# Tuning a nanobody against a bacterial SCP orthologue domain

The target was a bacterial SCP orthologue domain-containing protein: MTDPLDAWLDGGAAPPRSVIKEAVKESLAALAETAPGHSVEVRVVPYAAIQCIEGPRHTRGTPPNTVECDARTWLGLATGRLNWTDAVRSGTVSASGSRAAEVADHLPLR

The starting binder was a 121-residue nanobody: QVQLQESGGGLVQPGGSLRLSCAASGFTFSHANMYWVRQAPEKGLEWVSTIKDGNGSPRYADSVKGRFTVSRDNAKNTLYLQMNSLKPEDAAQYYCAKWRRDYDSDFAFYRGQGTQVTVSS

A model of the two together, with the target as the first chain:
Amino acid sequence: MTDPLDAWLDGGAAPPRSVIKEAVKESLAALAETAPGHSVEVRVVPYAAIQCIEGPRHTRGTPPNTVECDARTWLGLATGRLNWTDAVRSGTVSASGSRAAEVADHLPLR
Amino acid sequence: QVQLQESGGGLVQPGGSLRLSCAASGFTFSHANMYWVRQAPEKGLEWVSTIKDGNGSPRYADSVKGRFTVSRDNAKNTLYLQMNSLKPEDAAQYYCAKWRRDYDSDFAFYRGQGTQVTVSS
């Protein structure tokens, strides 16, 4: 069985934007449901962002704990194709703040 | 109200250069991460570059790394994208953008109307 999203994540051609966007939204919603909270903001450019992980909420400006990456990187993490530590080291994930790495505790999502 | 106005697009030959500008208003520009994204006909929106708030460090998509340079002038509330060594695959509508905090919306970014970049042989 060939899923266009899986083919893309494995090195193939990109699926339509609507497929990518829906997968990003679904996986971010799964993270927020599994680890509800407002301590870490996960941003998947250019499609969506959510807050997750329990603890003190920020109330102003840029969140103190952020994770930012593109959709291919995020979906690679969410499906277990990419290792968090390798992605941060290589710069494909921008993790900022002392609690940002806690997102890895909830990966993969499936 | 957030407003973003892109300019500087045009027609250029392969290997040529363009500099895009984005005039920003309605928010504290220096406190926002700013983004360049692009959209070619019948393709999805593609991330191009990020520059962090303040005088923060830039990040680039692999497809443009080494050819494009993002910068910001916080005194002028202006974001720039210097595009060198342009290729036909860079042809797209270019948008500057910033994050929205509405996480239940299909709209992840505020963005402007865009500026067209055309690369012709």

All structures and binding outcomes here were computed, not measured. Residues are numbered sequentially along each chain, without an antibody numbering scheme.

In the starting model, the binder's Tyr35, Trp47, Trp99 and Phe109 gathered around target Val45, while Leu45 and Phe109 rested against target Pro46. Binder Tyr35 and Thr50 hydrogen-bonded to target Glu68, and binder Arg101 formed a salt bridge with target Glu41. Each variant was made from, and compared with, the best design so far, called the reference.

## 1. Tyr103 to Arg

Predicted binding with Tyr103 to Arg seemed level with the reference, which was kept. In CDR3, the third binding loop, the tyrosine had only grazed target Gln51, and arginine found no lasting partner, so there was probably little to lose.

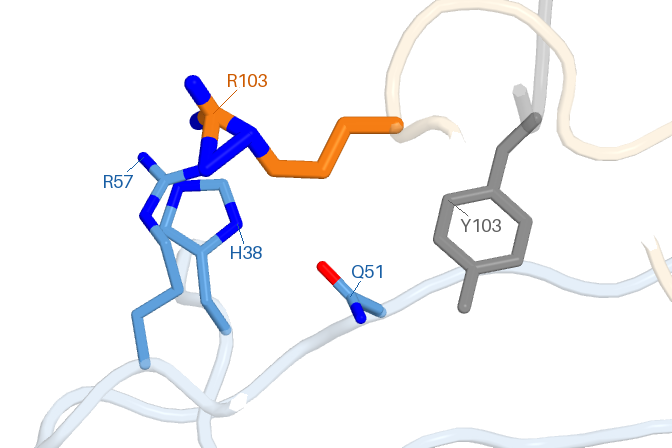
Tyr103 to Arg near target His38, Gln51 and Arg57, with the old side chain gray, the new one orange and target residues blue. In every panel, a dashed line is a polar contact in that particular model; the description keeps to bonds found in a majority of the models.

## 2. Arg59 to Tyr

Arg59 to Tyr made predicted binding weaker. This CDR2 arginine had hydrogen-bonded to the backbone of target Gly91. A rigid ring may be a poor substitute for its flexible reach, but the variant could not be placed reliably.

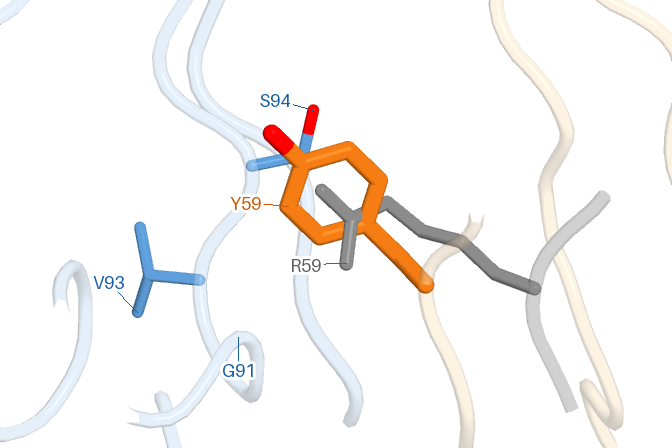
Arg59 to Tyr beside target Gly91, Val93 and Ser94.

## 3. Tyr103 to Trp and Asp106 to Asn

Together, Tyr103 to Trp and Asp106 to Asn reduced modelled engagement. Of these CDR3 residues, Tyr103 had brushed target Gln51 and Asp106 had no regular partner. With the new pose uncertain, the contacts did not explain the loss.

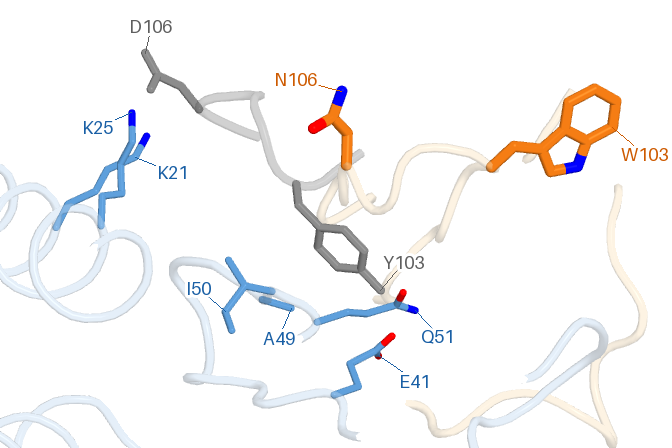
Tyr103 to Trp and Asp106 to Asn, overlaid on the earlier pose near target Lys25, Ala49 and Gln51.

## 4. Thr50 to Glu and Tyr103 to Lys

With Thr50 to Glu and Tyr103 to Lys, computed binding strength shrank sharply. No dependable pose emerged. Thr50 in CDR2 had hydrogen-bonded to target Glu68, so glutamate there may have brought negative charges together, although the lysine's share was not isolated.

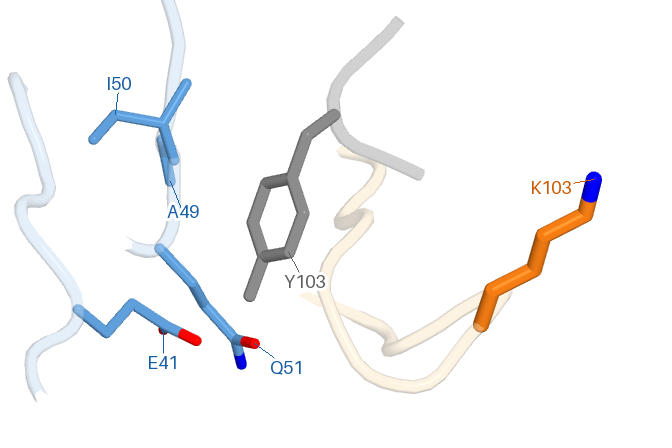
Tyr103 to Lys, overlaid on the earlier pose near target Glu41, Ala49 and Gln51.

## 5. Arg101 to Asn and Phe109 to Tyr

Predicted affinity with Arg101 to Asn and Phe109 to Tyr came out below the reference. Neutral asparagine could not keep the salt bridge to target Glu41, and tyrosine added a hydroxyl to a ring that had met nonpolar target Val45 and Pro46. Either might have hurt, and the pose was unresolved.

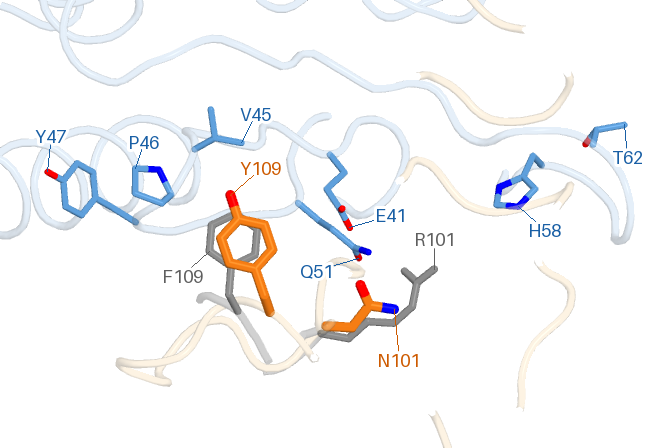
Arg101 to Asn and Phe109 to Tyr with target Glu41, Val45 and Pro46.

## 6. Asp53 to Ile and Arg101 to His

Asp53 to Ile with Arg101 to His weakened modelled binding. Asp53 in CDR2 had only skimmed target Thr62, making the loss of arginine's pairing with target Glu41 a plausible cause. There was no trustworthy pose to check this against.

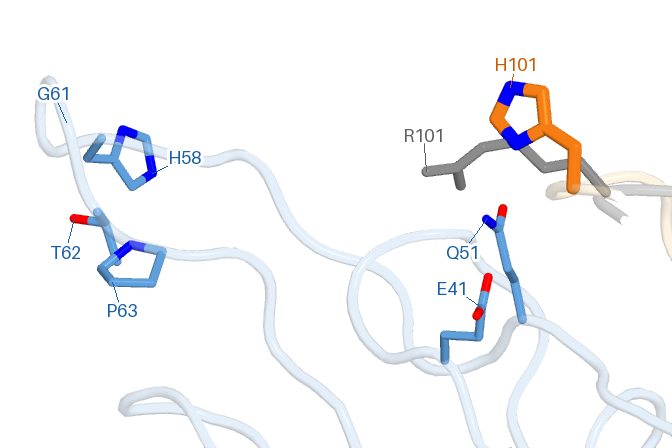
Arg101 to His near target Glu41, Gly61 and Pro63.

## 7. Asn33 to Asp and Phe109 to Leu

Asn33 to Asp and Phe109 to Leu greatly improved predicted engagement, and this variant became the reference. In CDR1, Asn33 had hardly reached target Arg43 and Glu68. Aspartate formed a salt bridge with target Arg43 and both packed against and hydrogen-bonded to target Thr62. The smaller Leu109 kept target Pro46 but let go of Val45.

Elsewhere, binder Tyr35 gained a hydrogen bond to target Arg43, and binder Leu45 a backbone hydrogen bond to target Arg17. The new charge pair was an appealing explanation, but neither mutation was tried alone.

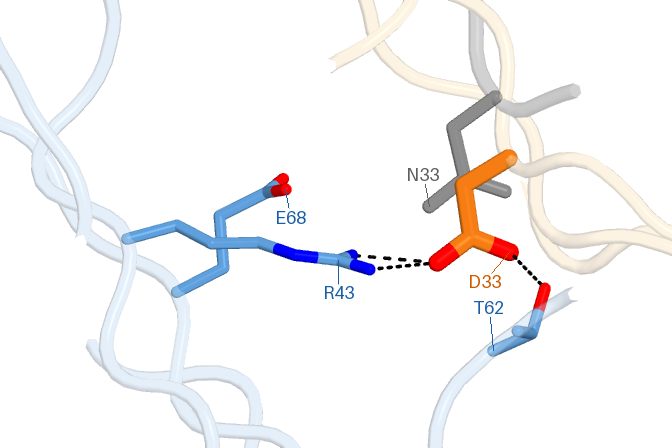
Asn33 to Asp with target Arg43, Thr62 and Glu68.

## 8. Asp33 to Glu and Arg101 to Glu

Expected binding strength fell steeply with Asp33 to Glu and Arg101 to Glu. Glu33 still paired with target Arg43 but lost the hydrogen bond to Thr62. Arg101 had engaged target Glu41, Gly61 and Pro63, whereas glutamate held none of them, perhaps repelled by Glu41.

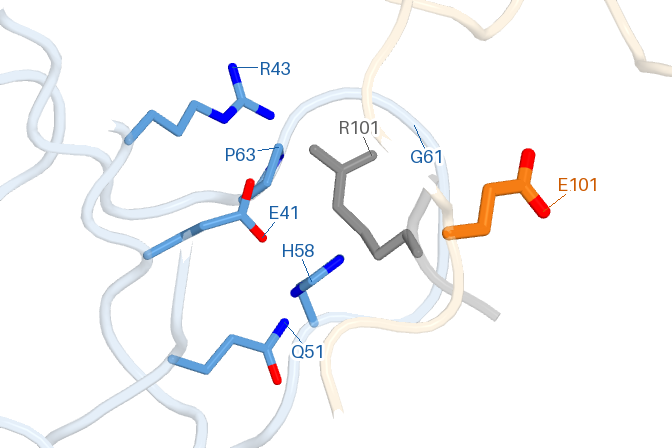
Arg101 to Glu near target Glu41, Arg43, Gly61 and Pro63.

## 9. Arg59 to Asn and Arg101 to Lys

With Arg59 to Asn and Arg101 to Lys, computed affinity looked far lower than the reference's. Arg59 had by now formed a salt bridge with target Glu68, which asparagine lost. Lys101 made no stable contact, suggesting that positive charge alone could not replace arginine's reach and hydrogen bonding.

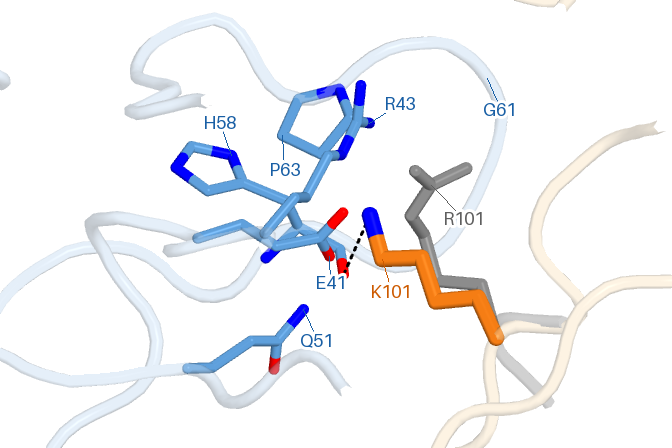
Arg101 to Lys near target Glu41, Gly61 and Pro63.

## 10. Asp53 to Gly

Asp53 to Gly made predicted binding about the same, so the reference stayed. In that reference, Asp53 hydrogen-bonded to target Thr62. Glycine gave this up, and the bond between binder Leu45 and target Arg17 also disappeared, implying that neither was essential.

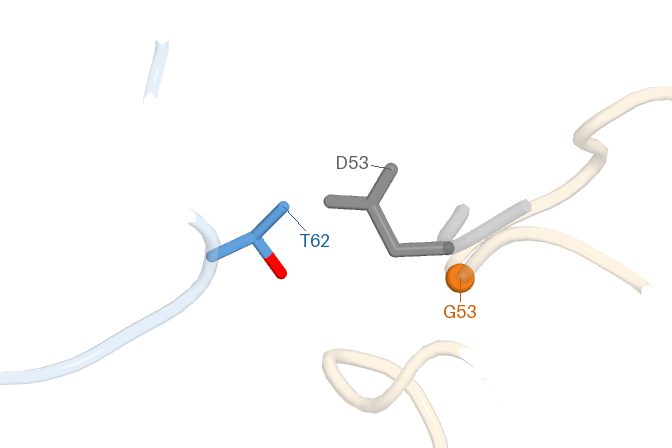
Asp53 to Gly beside target Thr62.

## 11. His31 to Tyr and Tyr35 to Asp

His31 to Tyr and Tyr35 to Asp greatly reduced modelled engagement. In CDR1, His31 had made backbone hydrogen bonds with target Thr62, while Tyr35 had bonded to target Arg43 and Glu68 and leaned on Val45. Aspartate probably sacrificed that packing and repelled Glu68, though the pose was too uncertain to tell.

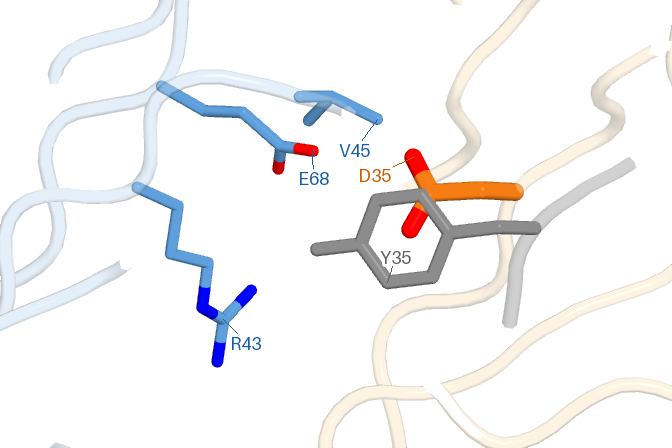
Tyr35 to Asp with target Arg43, Val45 and Glu68.

## 12. Arg59 to Tyr and Arg101 to Asp

For Arg59 to Tyr with Arg101 to Asp, predicted binding strength dropped sharply. Tyr59 still lay against target Ser94, but the salt bridges to target Glu68 and Glu41 were gone. Asp101 only brushed target Arg60 and Gly61, and the nanobody shifted, consistent with losing its charged anchors.

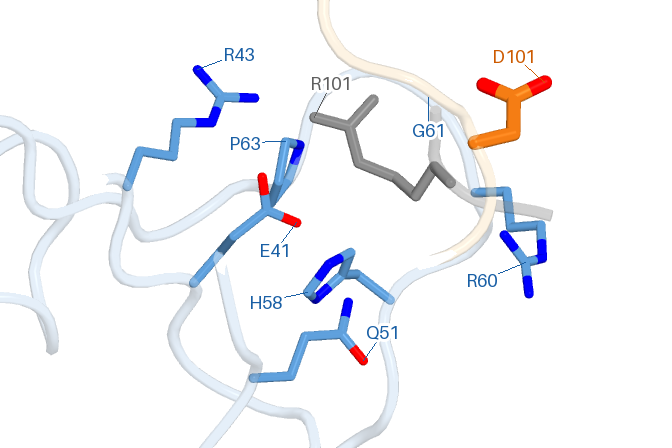
Arg101 to Asp near target Glu41, Arg60 and Gly61.

## 13. His31 to Asp and Trp99 to Leu

Computed affinity with His31 to Asp and Trp99 to Leu seemed level with the reference, and neither was carried forward here. Asp31 retained backbone hydrogen bonding with target Thr62. In CDR3, leucine kept tryptophan's contact with target Arg43 but lost Ala48 and Ala49. Binder Phe107 left target Glu41 and settled against Pro46, Tyr47 and Ala48, possibly compensating.

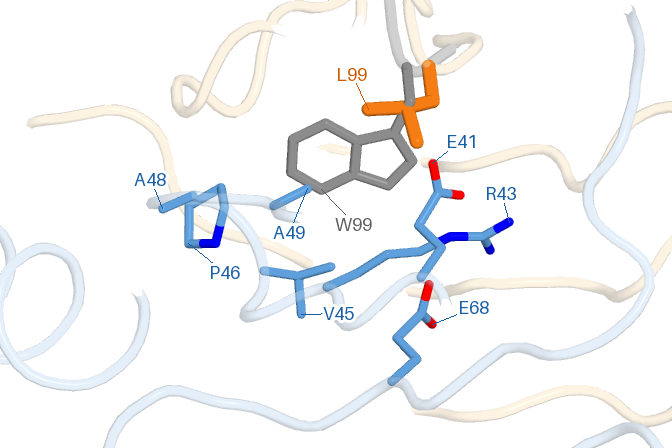
Trp99 to Leu with target Arg43, Ala48 and Ala49.

## 14. Arg59 to Tyr and Phe107 to Met

Arg59 to Tyr with Phe107 to Met made predicted binding much weaker. Phe107 had covered target Glu41, Ala49 and Gln51. In a shifted pose, methionine lay along target Arg43 and Val45 through Ala48, bonding to Tyr47's backbone. Tyr59 again lacked the salt bridge to target Glu68, a loss that may have outweighed the new packing.

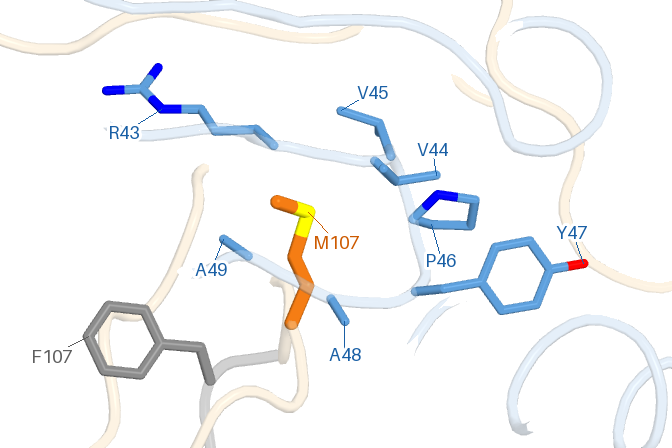
Phe107 to Met near target Arg43, Val45 and Tyr47, with the old binder overlaid on the new pose.

## 15. His31 to Trp and Arg101 to Thr

His31 to Trp and Arg101 to Thr reduced computed engagement. Trp31 preserved backbone hydrogen bonding with target Thr62, but Thr101 merely skimmed target Arg60 and Gly61. Short and neutral, it could not replace the salt bridge to target Glu41, which likely contributed.

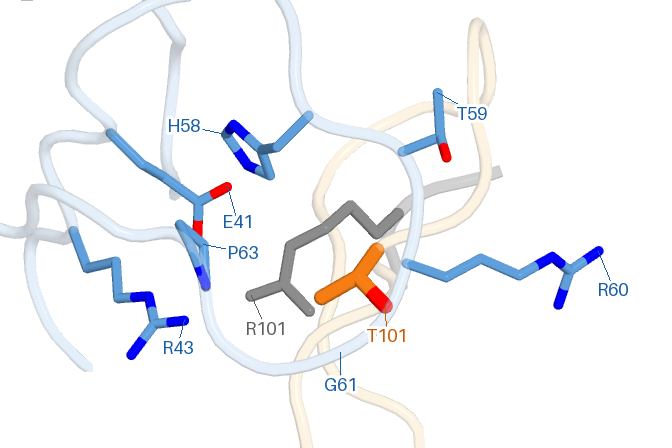
Arg101 to Thr near target Glu41, Arg60 and Gly61.

## 16. Asp53 to Leu and Trp99 to Val

With Asp53 to Leu and Trp99 to Val, modelled binding strength shrank. Leu53 traded a hydrogen bond for packing at target Thr62, and Val99 scarcely reached target Glu41 and Arg43. Binder Phe107 moved much as in variant 13, so valine may have been too short where leucine sufficed, though Leu53 could also have mattered.

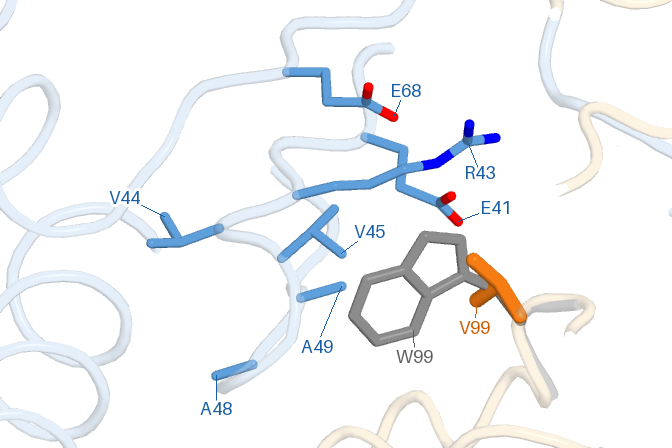
Trp99 to Val with target Glu41, Arg43, Ala48 and Ala49.

## 17. Lys52 to His and Leu109 to Lys

Predicted affinity with Lys52 to His and Leu109 to Lys was far below the reference's. In CDR2, histidine removed a positive charge near target Arg43 and hydrogen-bonded to target Glu68 instead of Thr66. The pose shifted, and both Lys109 and Leu45 of the binder lost their packing against target Pro46, suggesting that charge suited this nonpolar spot poorly.

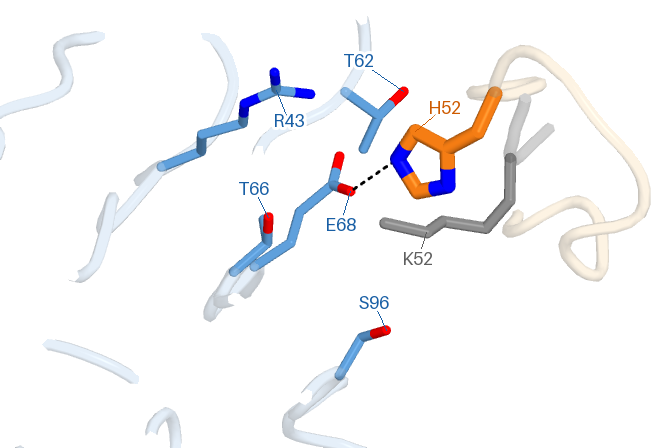
Lys52 to His with target Arg43, Thr66 and Glu68.

## 18. Ala32 to Asn

Ala32 to Asn made predicted binding much stronger, giving a new reference. Alanine had only grazed target Thr62, and asparagine touched target Gly61 and Thr62 just as lightly, so direct contacts did not explain the gain. Neighbouring Asp33 added packing against target Arg43 and a backbone hydrogen bond to Thr62, hinting at a better-seated CDR1.

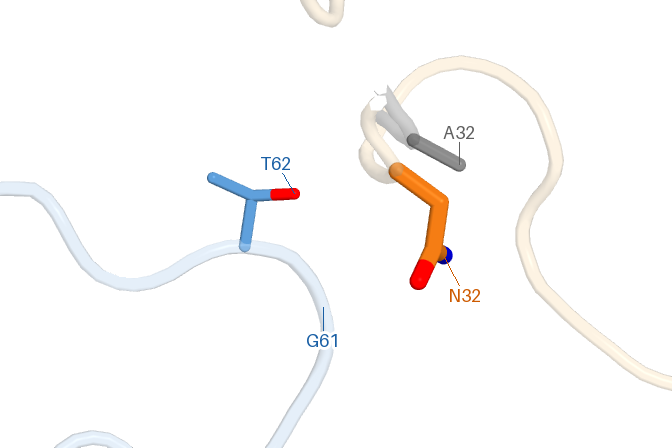
Ala32 to Asn beside target Gly61 and Thr62.

## 19. Trp99 to Leu and Ser105 to Gly

Trp99 to Leu and Ser105 to Gly improved modelled engagement, and both were kept. Leucine held target Arg43 and Ala49 while releasing Ala48. Ser105 had lacked a steady partner, but glycine bonded backbone to backbone with target Ala49. Binder Phe107 did likewise with target Tyr47 and moved onto Val45 and Pro46.

Glycine's flexibility, perhaps with room left by leucine, may have let CDR3 align with this target strand. The glycine was never tested alone.

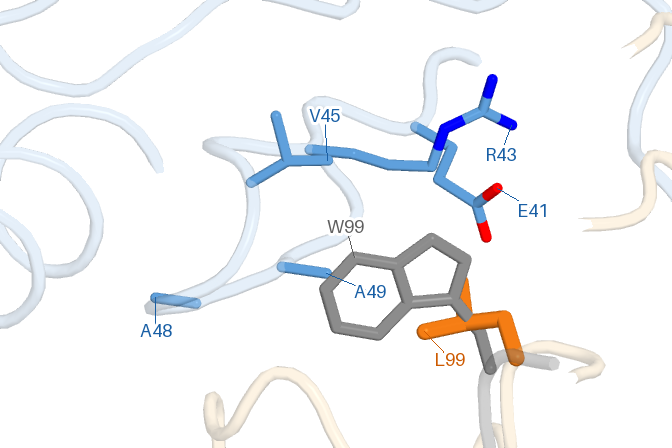
Trp99 to Leu with target Arg43, Val45, Ala48 and Ala49.

## The final design

Variant 19 ranked best overall, with a confidently modelled interface and far stronger predicted binding than the start. It carried Ala32 to Asn, Asn33 to Asp, Trp99 to Leu, Ser105 to Gly and Phe109 to Leu.

Its sequence was: QVQLQESGGGLVQPGGSLRLSCAASGFTFSHNDMYWVRQAPEKGLEWVSTIKDGNGSPRYADSVKGRFTVSRDNAKNTLYLQMNSLKPEDAAQYYCAKLRRDYDGDFALYRGQGTQVTVSS

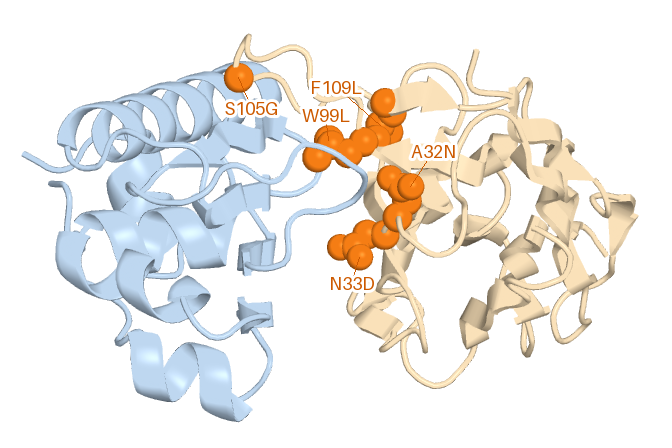
The final complex, with the target pale blue, the binder pale orange and side chains that differ from the start as orange spheres.

## What this target wants from a binder

The predictions favored matching the charges on the target's strands: binder Asp33 for target Arg43, binder Arg101 for target Glu41, and binder Arg59 for target Glu68, supported by hydroxyls on the binder's Tyr35 and Thr50. They also favored asparagine at binder position 32, beside the target's Thr62 loop.

Along target Val45 to Ala49, the preferred combination was nonpolar packing from binder Trp47, Leu99 and Phe107, backbone pairing through Gly105 and Phe107, and leucine at position 109. Binder position 53 tolerated glycine, and position 103 tolerated arginine.

The clearest thing to avoid was replacing binder Arg59 or Arg101, since every variant that did so had weaker predicted binding. Acids at binder positions 35 or 50, valine at 99 and lysine at 109 also looked unfavorable, although these warnings, like the one for Arg101, rested on paired mutations.